Side-chain replacements in a minibinder against a SpoVT-AbrB domain protein

How does a helical binder cover greasy side chains that lie among charged ones? Burying hydrocarbon is generally favorable, but taking water away from a charge carries a cost. The target, a SpoVT-AbrB domain-containing protein from Thermococcaceae, poses this problem with a site where isoleucines and phenylalanines are interspersed with arginines and lysines.

Target sequence: MDVLAKFHTTVHRIGRIIIPAGTRKFYGIEQGDFVEIKIVKYEGEEPKEGTFTARVGEQGSVIIPKALRDVIGIKPGEVIEVLLLGHYKPRN

Starting binder, 71 residues: DKEMEEVIEMLYDFMKYYVENIGGNKIFEDLIKNGSKEEVKNIMRKMSEEQLEELADFLDEAFHEYFKARQ

The two are predicted to dock like this:
């Protein structure tokens, strides 16, 4: 699966992250769309990673599932690497 | 508080999409059918962060399965 974009963002409460406006504009990602995302955390010797599909909220926000955050060890306030893998319009 | 309000707004939109397009949860269907947006959001404001995380995970899994089945 190709990586469409890579960015770094701060994780907020309840696992909320924001897809940068430039990336959204470039790919035509809007509120209500769905995205496929890989999260990568570089800590220690091996990166921890996982993928999820999420619906895009206002201002490009998505929520990282808690199960994934627990496995990777992501906490609010941390900066993580995000790989955009795909985006889908609702009811295509 | 502002940050939590943004999360709650997102979860309302997600639940509404779930009810309108996927369905299968009677409680959520009743909430969206019978409650105003603000009434449903007020219920969410009373939920703990753990409960909100559980709601978000449920909706994420439902969305994942819904779109996987249609690919």
């Amino acid at each position: 699966m190709d990586v469409l974009a890579k960015f770094h963002t701060t994780v907020h409460r309840i696992g909320r992250i924001i897809i940068p406006a430039g990336t959204r504009k470039f790919y035509g990602i809007e509120q209500g769309d769905f995205v496929e995302i890989k999260i990568v955390k570089y800590e220690g010797e091996e990166p921890k990673e996982g993928t999820f599909t999420a619906r895009v909220g206002e201002q490009g926000s998505v929520i990282i599932p808690k199960a994934l955050r627990d496995v990777i060890g992501i906490k609010p306030g941390e900066v993580i690497e995000v790989l955009l893998l795909g985006h889908y319009k609702p009811r295509n | 508080d502002k940050e939590m309000e943004e999360v709650i707004e997102m979860l309302y939109d997600f639940m509404k999409y779930y009810v309108e397009n996927i369905g299968g949860n009677k409680i959520f269907e009743d909430l969206i059918k019978n409650g105003s947006k603000e009434e449903v959001k007020n219920i969410m404001r009373k939920m703990s962060e753990e409960q909100l995380e559980e709601l978000a995970d449920f909706l994420d899994e439902a969305f994942h399965e819904y779109f996987k089945a249609r690919q």

All structures and binding effects here come from computation, not from experiment. Each design is made from and compared with the parent, the best binder up to that point.

Problem: What follows from replacing E with K at position 53, in the binder's helix 4?

Solution: A large predicted loss. E53 lies against target I14 and K66 and forms a salt bridge with target R69, whereas the lysine design has no reliable bound arrangement. A positive charge is probably repelled by the basic neighbors.

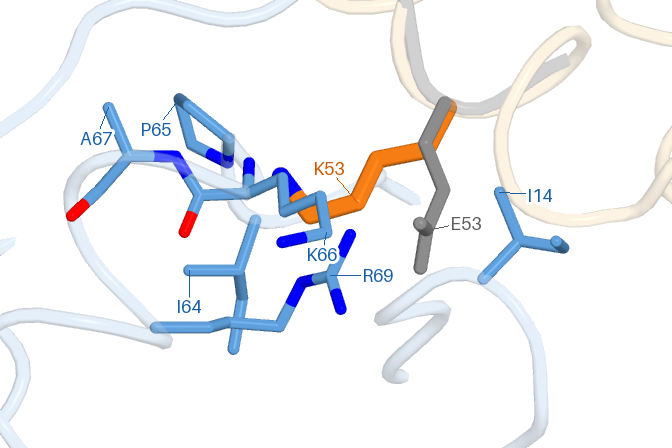
E to K at position 53, overlaid on the parent's pose, with the old side chain gray, the new one orange, and target residues including I14, K66 and R69 blue. Only one of the repeated predictions is pictured each time, with dashes for its possible hydrogen bonds; a bond that most other predictions lack is treated as absent in the text.

Problem: How does F to N at position 14, in helix 1, fare?

Solution: It is expected to help, and this design becomes the parent. Phenylalanine only rests against target R55; asparagine keeps that contact and adds a hydrogen bond. Arginine is a good hydrogen-bond donor, so the amide likely makes a more suitable partner.

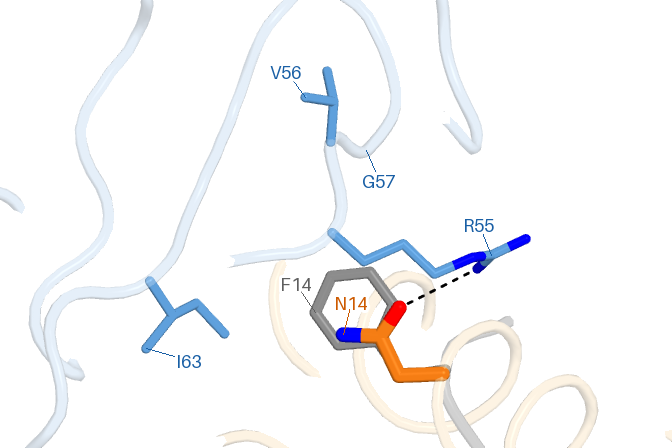
F to N at position 14, near target R55 and I63.

Problem: What does E to T at position 53 do?

Solution: It is predicted to destabilize the complex greatly, and the binder cannot be placed with confidence. Since neutral threonine and lysine both do badly, losing the negative charge beside target K66 and R69 seems costly in itself.

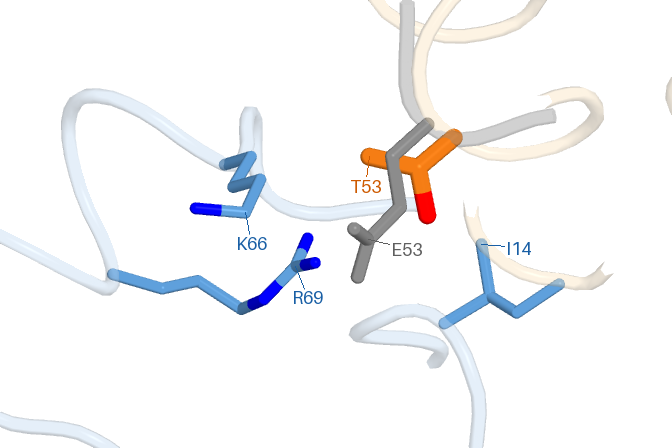
E to T at position 53, with target I14, K66 and R69.

Problem: What is the effect of A to N at position 56, in helix 4?

Solution: A predicted gain, which is carried forward. Alanine hardly reaches target I63, while asparagine settles against it, plausibly fitting a small gap. Elsewhere, binder R70 no longer sits close to the like charge of target R91.

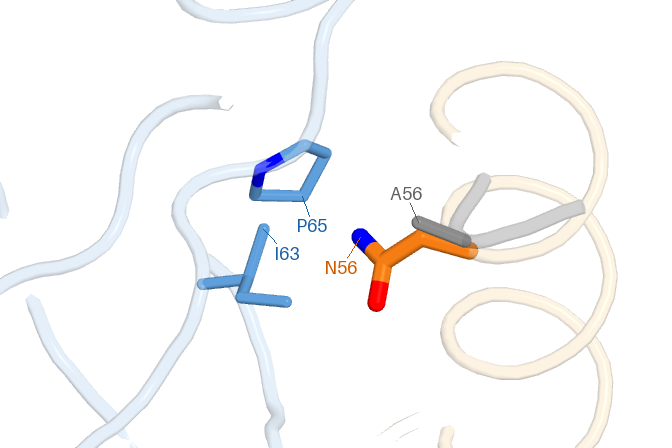
A to N at position 56, beside target I63 and P65.

Problem: Near the end of helix 4, how does R to L at position 70 compare?

Solution: Predicted binding is about the same, so the parent stays. Arginine touches target N92 and hydrogen-bonds to its backbone; leucine leans on target R91 instead. The two arrangements may be of similar value.

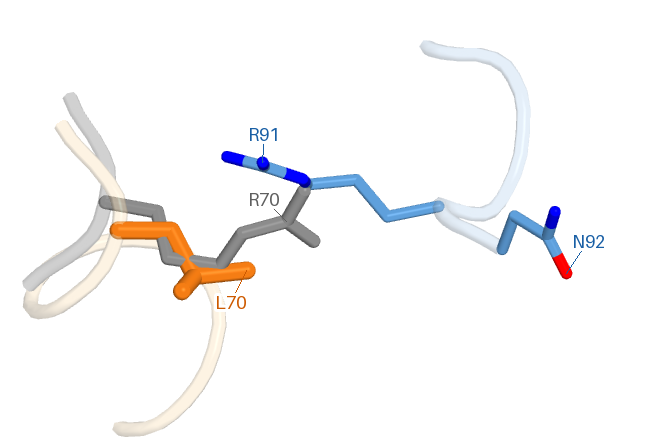
R to L at position 70, with target R91 and N92.

Problem: What happens with D to V at position 57, in helix 4?

Solution: It is expected to reduce affinity sharply. Aspartate sits against target P65 and K66 and hydrogen-bonds to the backbone of K66 and A67, at the start of a target helix. A carboxylate suits the exposed NH groups of such a turn. Valine cannot bond to them and makes no lasting target contact, which likely explains the loss.

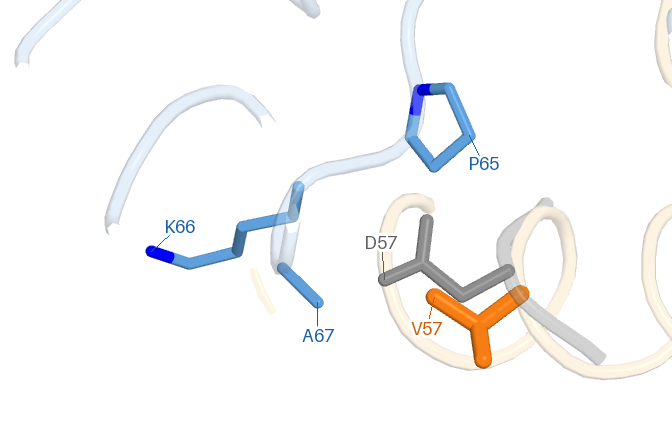
D to V at position 57, by target P65, K66 and A67.

Problem: How does R to H at position 70 fare?

Solution: Expected affinity is essentially unchanged, and arginine stays. Histidine gives up the contacts with target N92 and only grazes target R91, which binder Y66 now touches. The hydrogen bond to N92 appears dispensable.

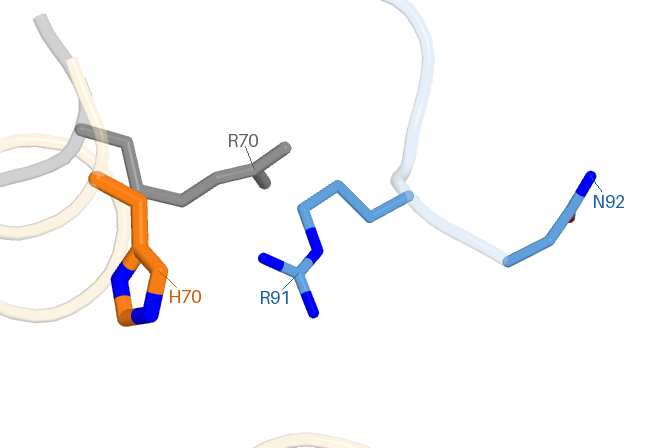
R to H at position 70, with target R91 and N92.

Problem: In helix 4, what comes of combining F to D at position 63 with F to L at position 67?

Solution: This is a far poorer predicted binder. Both positions still touch target F34, but position 63 loses contact with target R55, and binder D13 loses its salt bridge to that arginine. Putting a charge against the nonpolar F34 may be responsible, though the replacements cannot be judged separately.

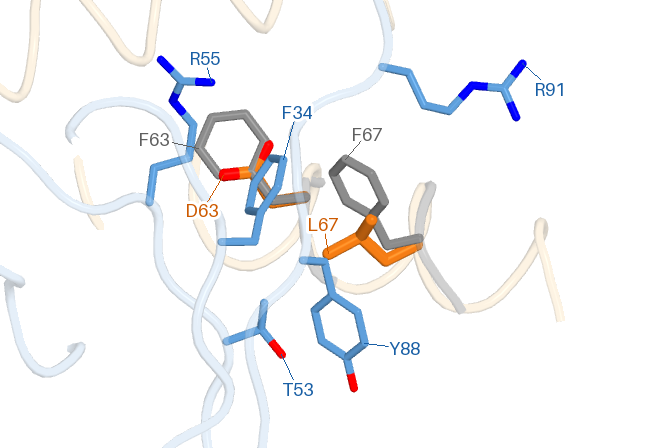
F to D at position 63 and F to L at position 67, with target F34, R55 and Y88.

Problem: What does L to Q at position 52, in helix 4, do?

Solution: It is expected to hurt. Leucine has no persistent target contact and glutamine merely brushes target I14, so the contacts do not explain this. Leucine may support the binder's own fold.

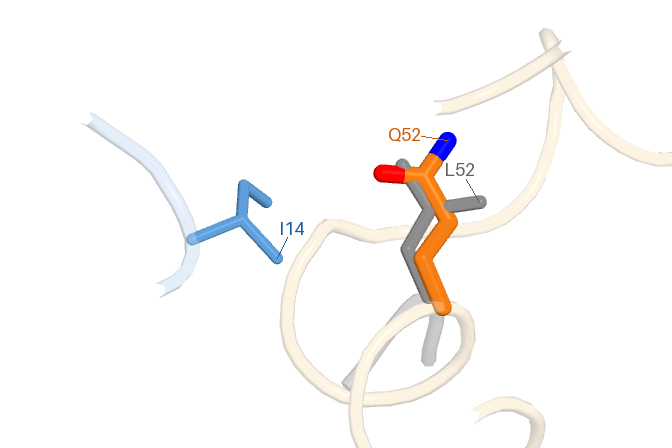
L to Q at position 52, near target I14.

Problem: What follows from N to M at position 56?

Solution: The predicted loss is large. Both side chains touch target I63, but the salt bridge between binder D13 and target R55 disappears. Since asparagine also beats alanine, this spot may suit a compact polar group, with the longer methionine disturbing its surroundings.

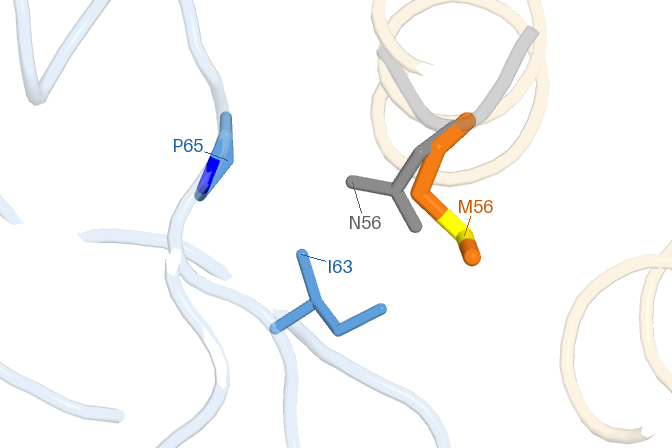
N to M at position 56, beside target I63 and P65.

Problem: How does E to I at position 6, in helix 1, compare?

Solution: It is predicted to stabilize the complex and joins the parent. Glutamate's salt bridge with target R16 gives way to isoleucine lying against that arginine, while binder E3 takes over the charge pairing. R16 thus has both a nonpolar and an acidic partner, a likely source of the gain.

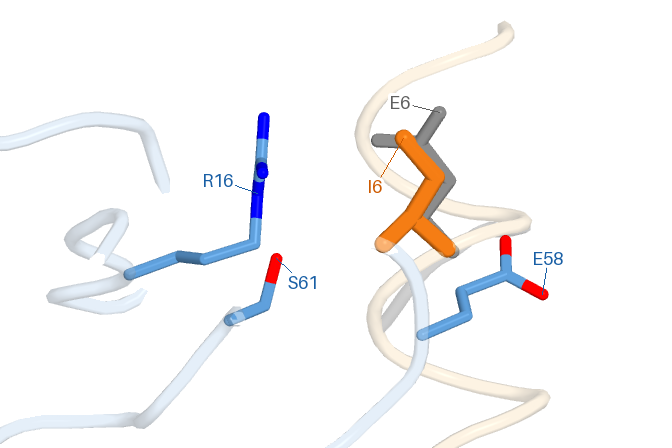
E to I at position 6, with target R16, E58 and S61.

Problem: In helix 1, what comes of M to K at position 4 together with M to L at position 10?

Solution: The pair gives a better predicted binder, and both replacements are kept. Position 4 leaves target I14 and scarcely reaches target R13. Leucine retains methionine's contacts with target G57, S61 and I63, but not V62. Binder E53 also loses target I14, and binder E9 approaches the like-charged target E58. These contacts do not account for the gain, and neither replacement can be credited alone.

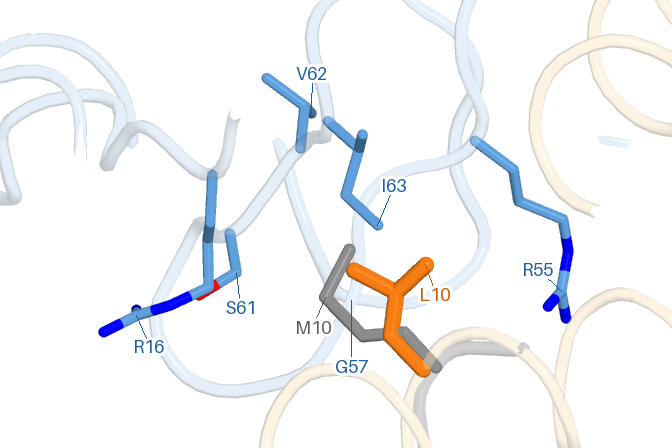
M to L at position 10, with target G57, S61, V62 and I63.

Problem: What happens with E to D at both position 3, in helix 1, and position 53?

Solution: Together they are expected to reduce affinity. The shorter acids keep their respective salt bridges to target R16 and R69, but position 3 loses contact with target H12, while binder L11 gains one with target I63. Reach may matter as well as charge, at either position or both.

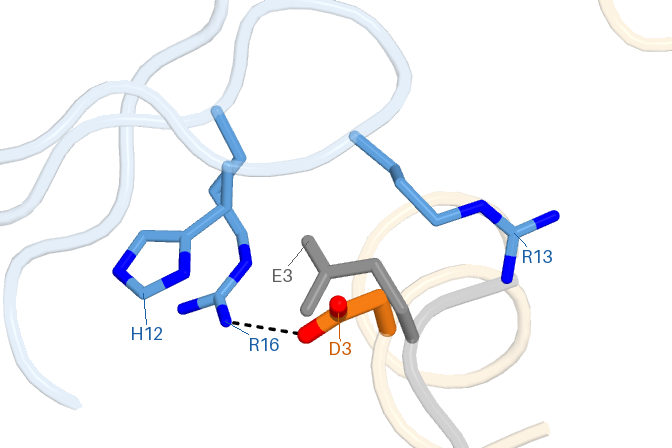
E to D at position 3, with target H12, R13 and R16.

Problem: What is the effect of F to I at position 67?

Solution: It is expected to enhance affinity, and this design becomes the parent. Isoleucine touches target F34 and Y88, as phenylalanine does. In addition, binder Y66 now meets F34, and binder R70 rests on target R91 and hydrogen-bonds to the backbone of target K89. The smaller side chain may let the helix end settle more closely.

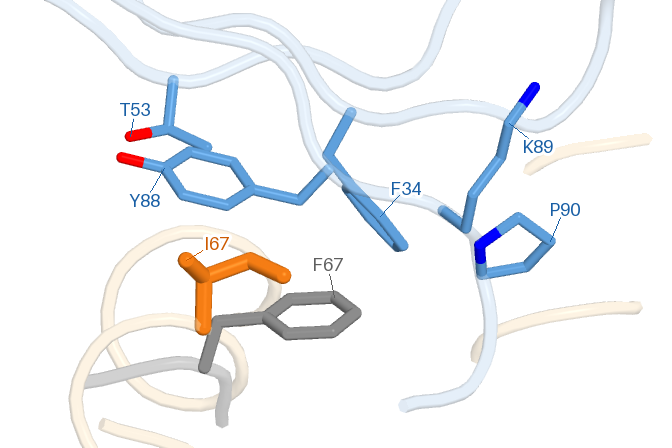
F to I at position 67, with target F34, Y88 and K89.

Problem: What does L to F at position 10 do?

Solution: Predicted binding holds level, so leucine remains. The ring adds target V62 to the contacts with G57, S61 and I63, but the extra coverage apparently brings no net benefit.

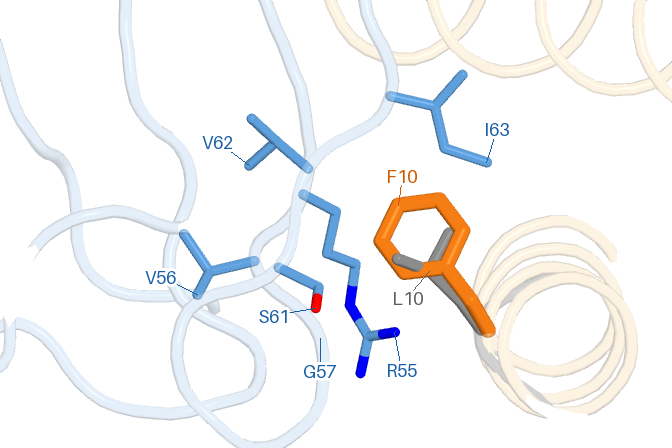
L to F at position 10, with target G57, S61, V62 and I63.

Problem: On the current parent, how does R to L at position 70 fare?

Solution: There is no clear predicted gain or loss, and the parent stands. Leucine drops arginine's contacts with target K89 and R91 and finds no regular partner, again suggesting that this position contributes little.

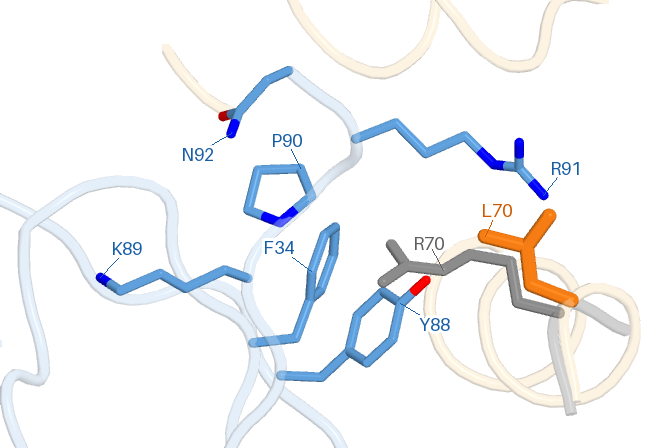
R to L at position 70, with target K89, P90 and R91.

The best design overall, a far better predicted binder than the start, carries M to K at position 4, E to I at 6, M to L at 10, F to N at 14, A to N at 56 and F to I at 67.

Final binder: DKEKEIVIELLYDNMKYYVENIGGNKIFEDLIKNGSKEEVKNIMRKMSEEQLEELNDFLDEAFHEYIKARQ

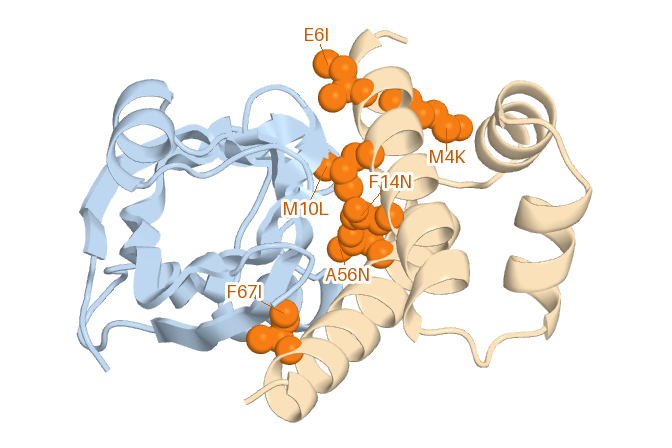
The whole final complex, with the target pale blue, the binder pale orange, and side chains that differ from the start as orange spheres.

The predictions favor acids facing this target's basic groups and exposed backbone, above all binder E53 by target R69 and binder D57 at the start of the target helix. In the model, binder E3, D13 and E49 add salt bridges to target R16, R55 and R13, respectively. Compact amides are favored at position 14, against target R55, and at position 56, against target I63.

Nonpolar side chains are favored at position 6 along target R16, at position 10 over target I63, and at positions 63 and 67 against target F34, with isoleucine preferred to phenylalanine at 67. Position 70 is tolerant. The predictions argue against removing the acid at 53 or 57, placing methionine at 56 or glutamine at 52, shortening the acids at 3 and 53 together, and combining aspartate at 63 with leucine at 67.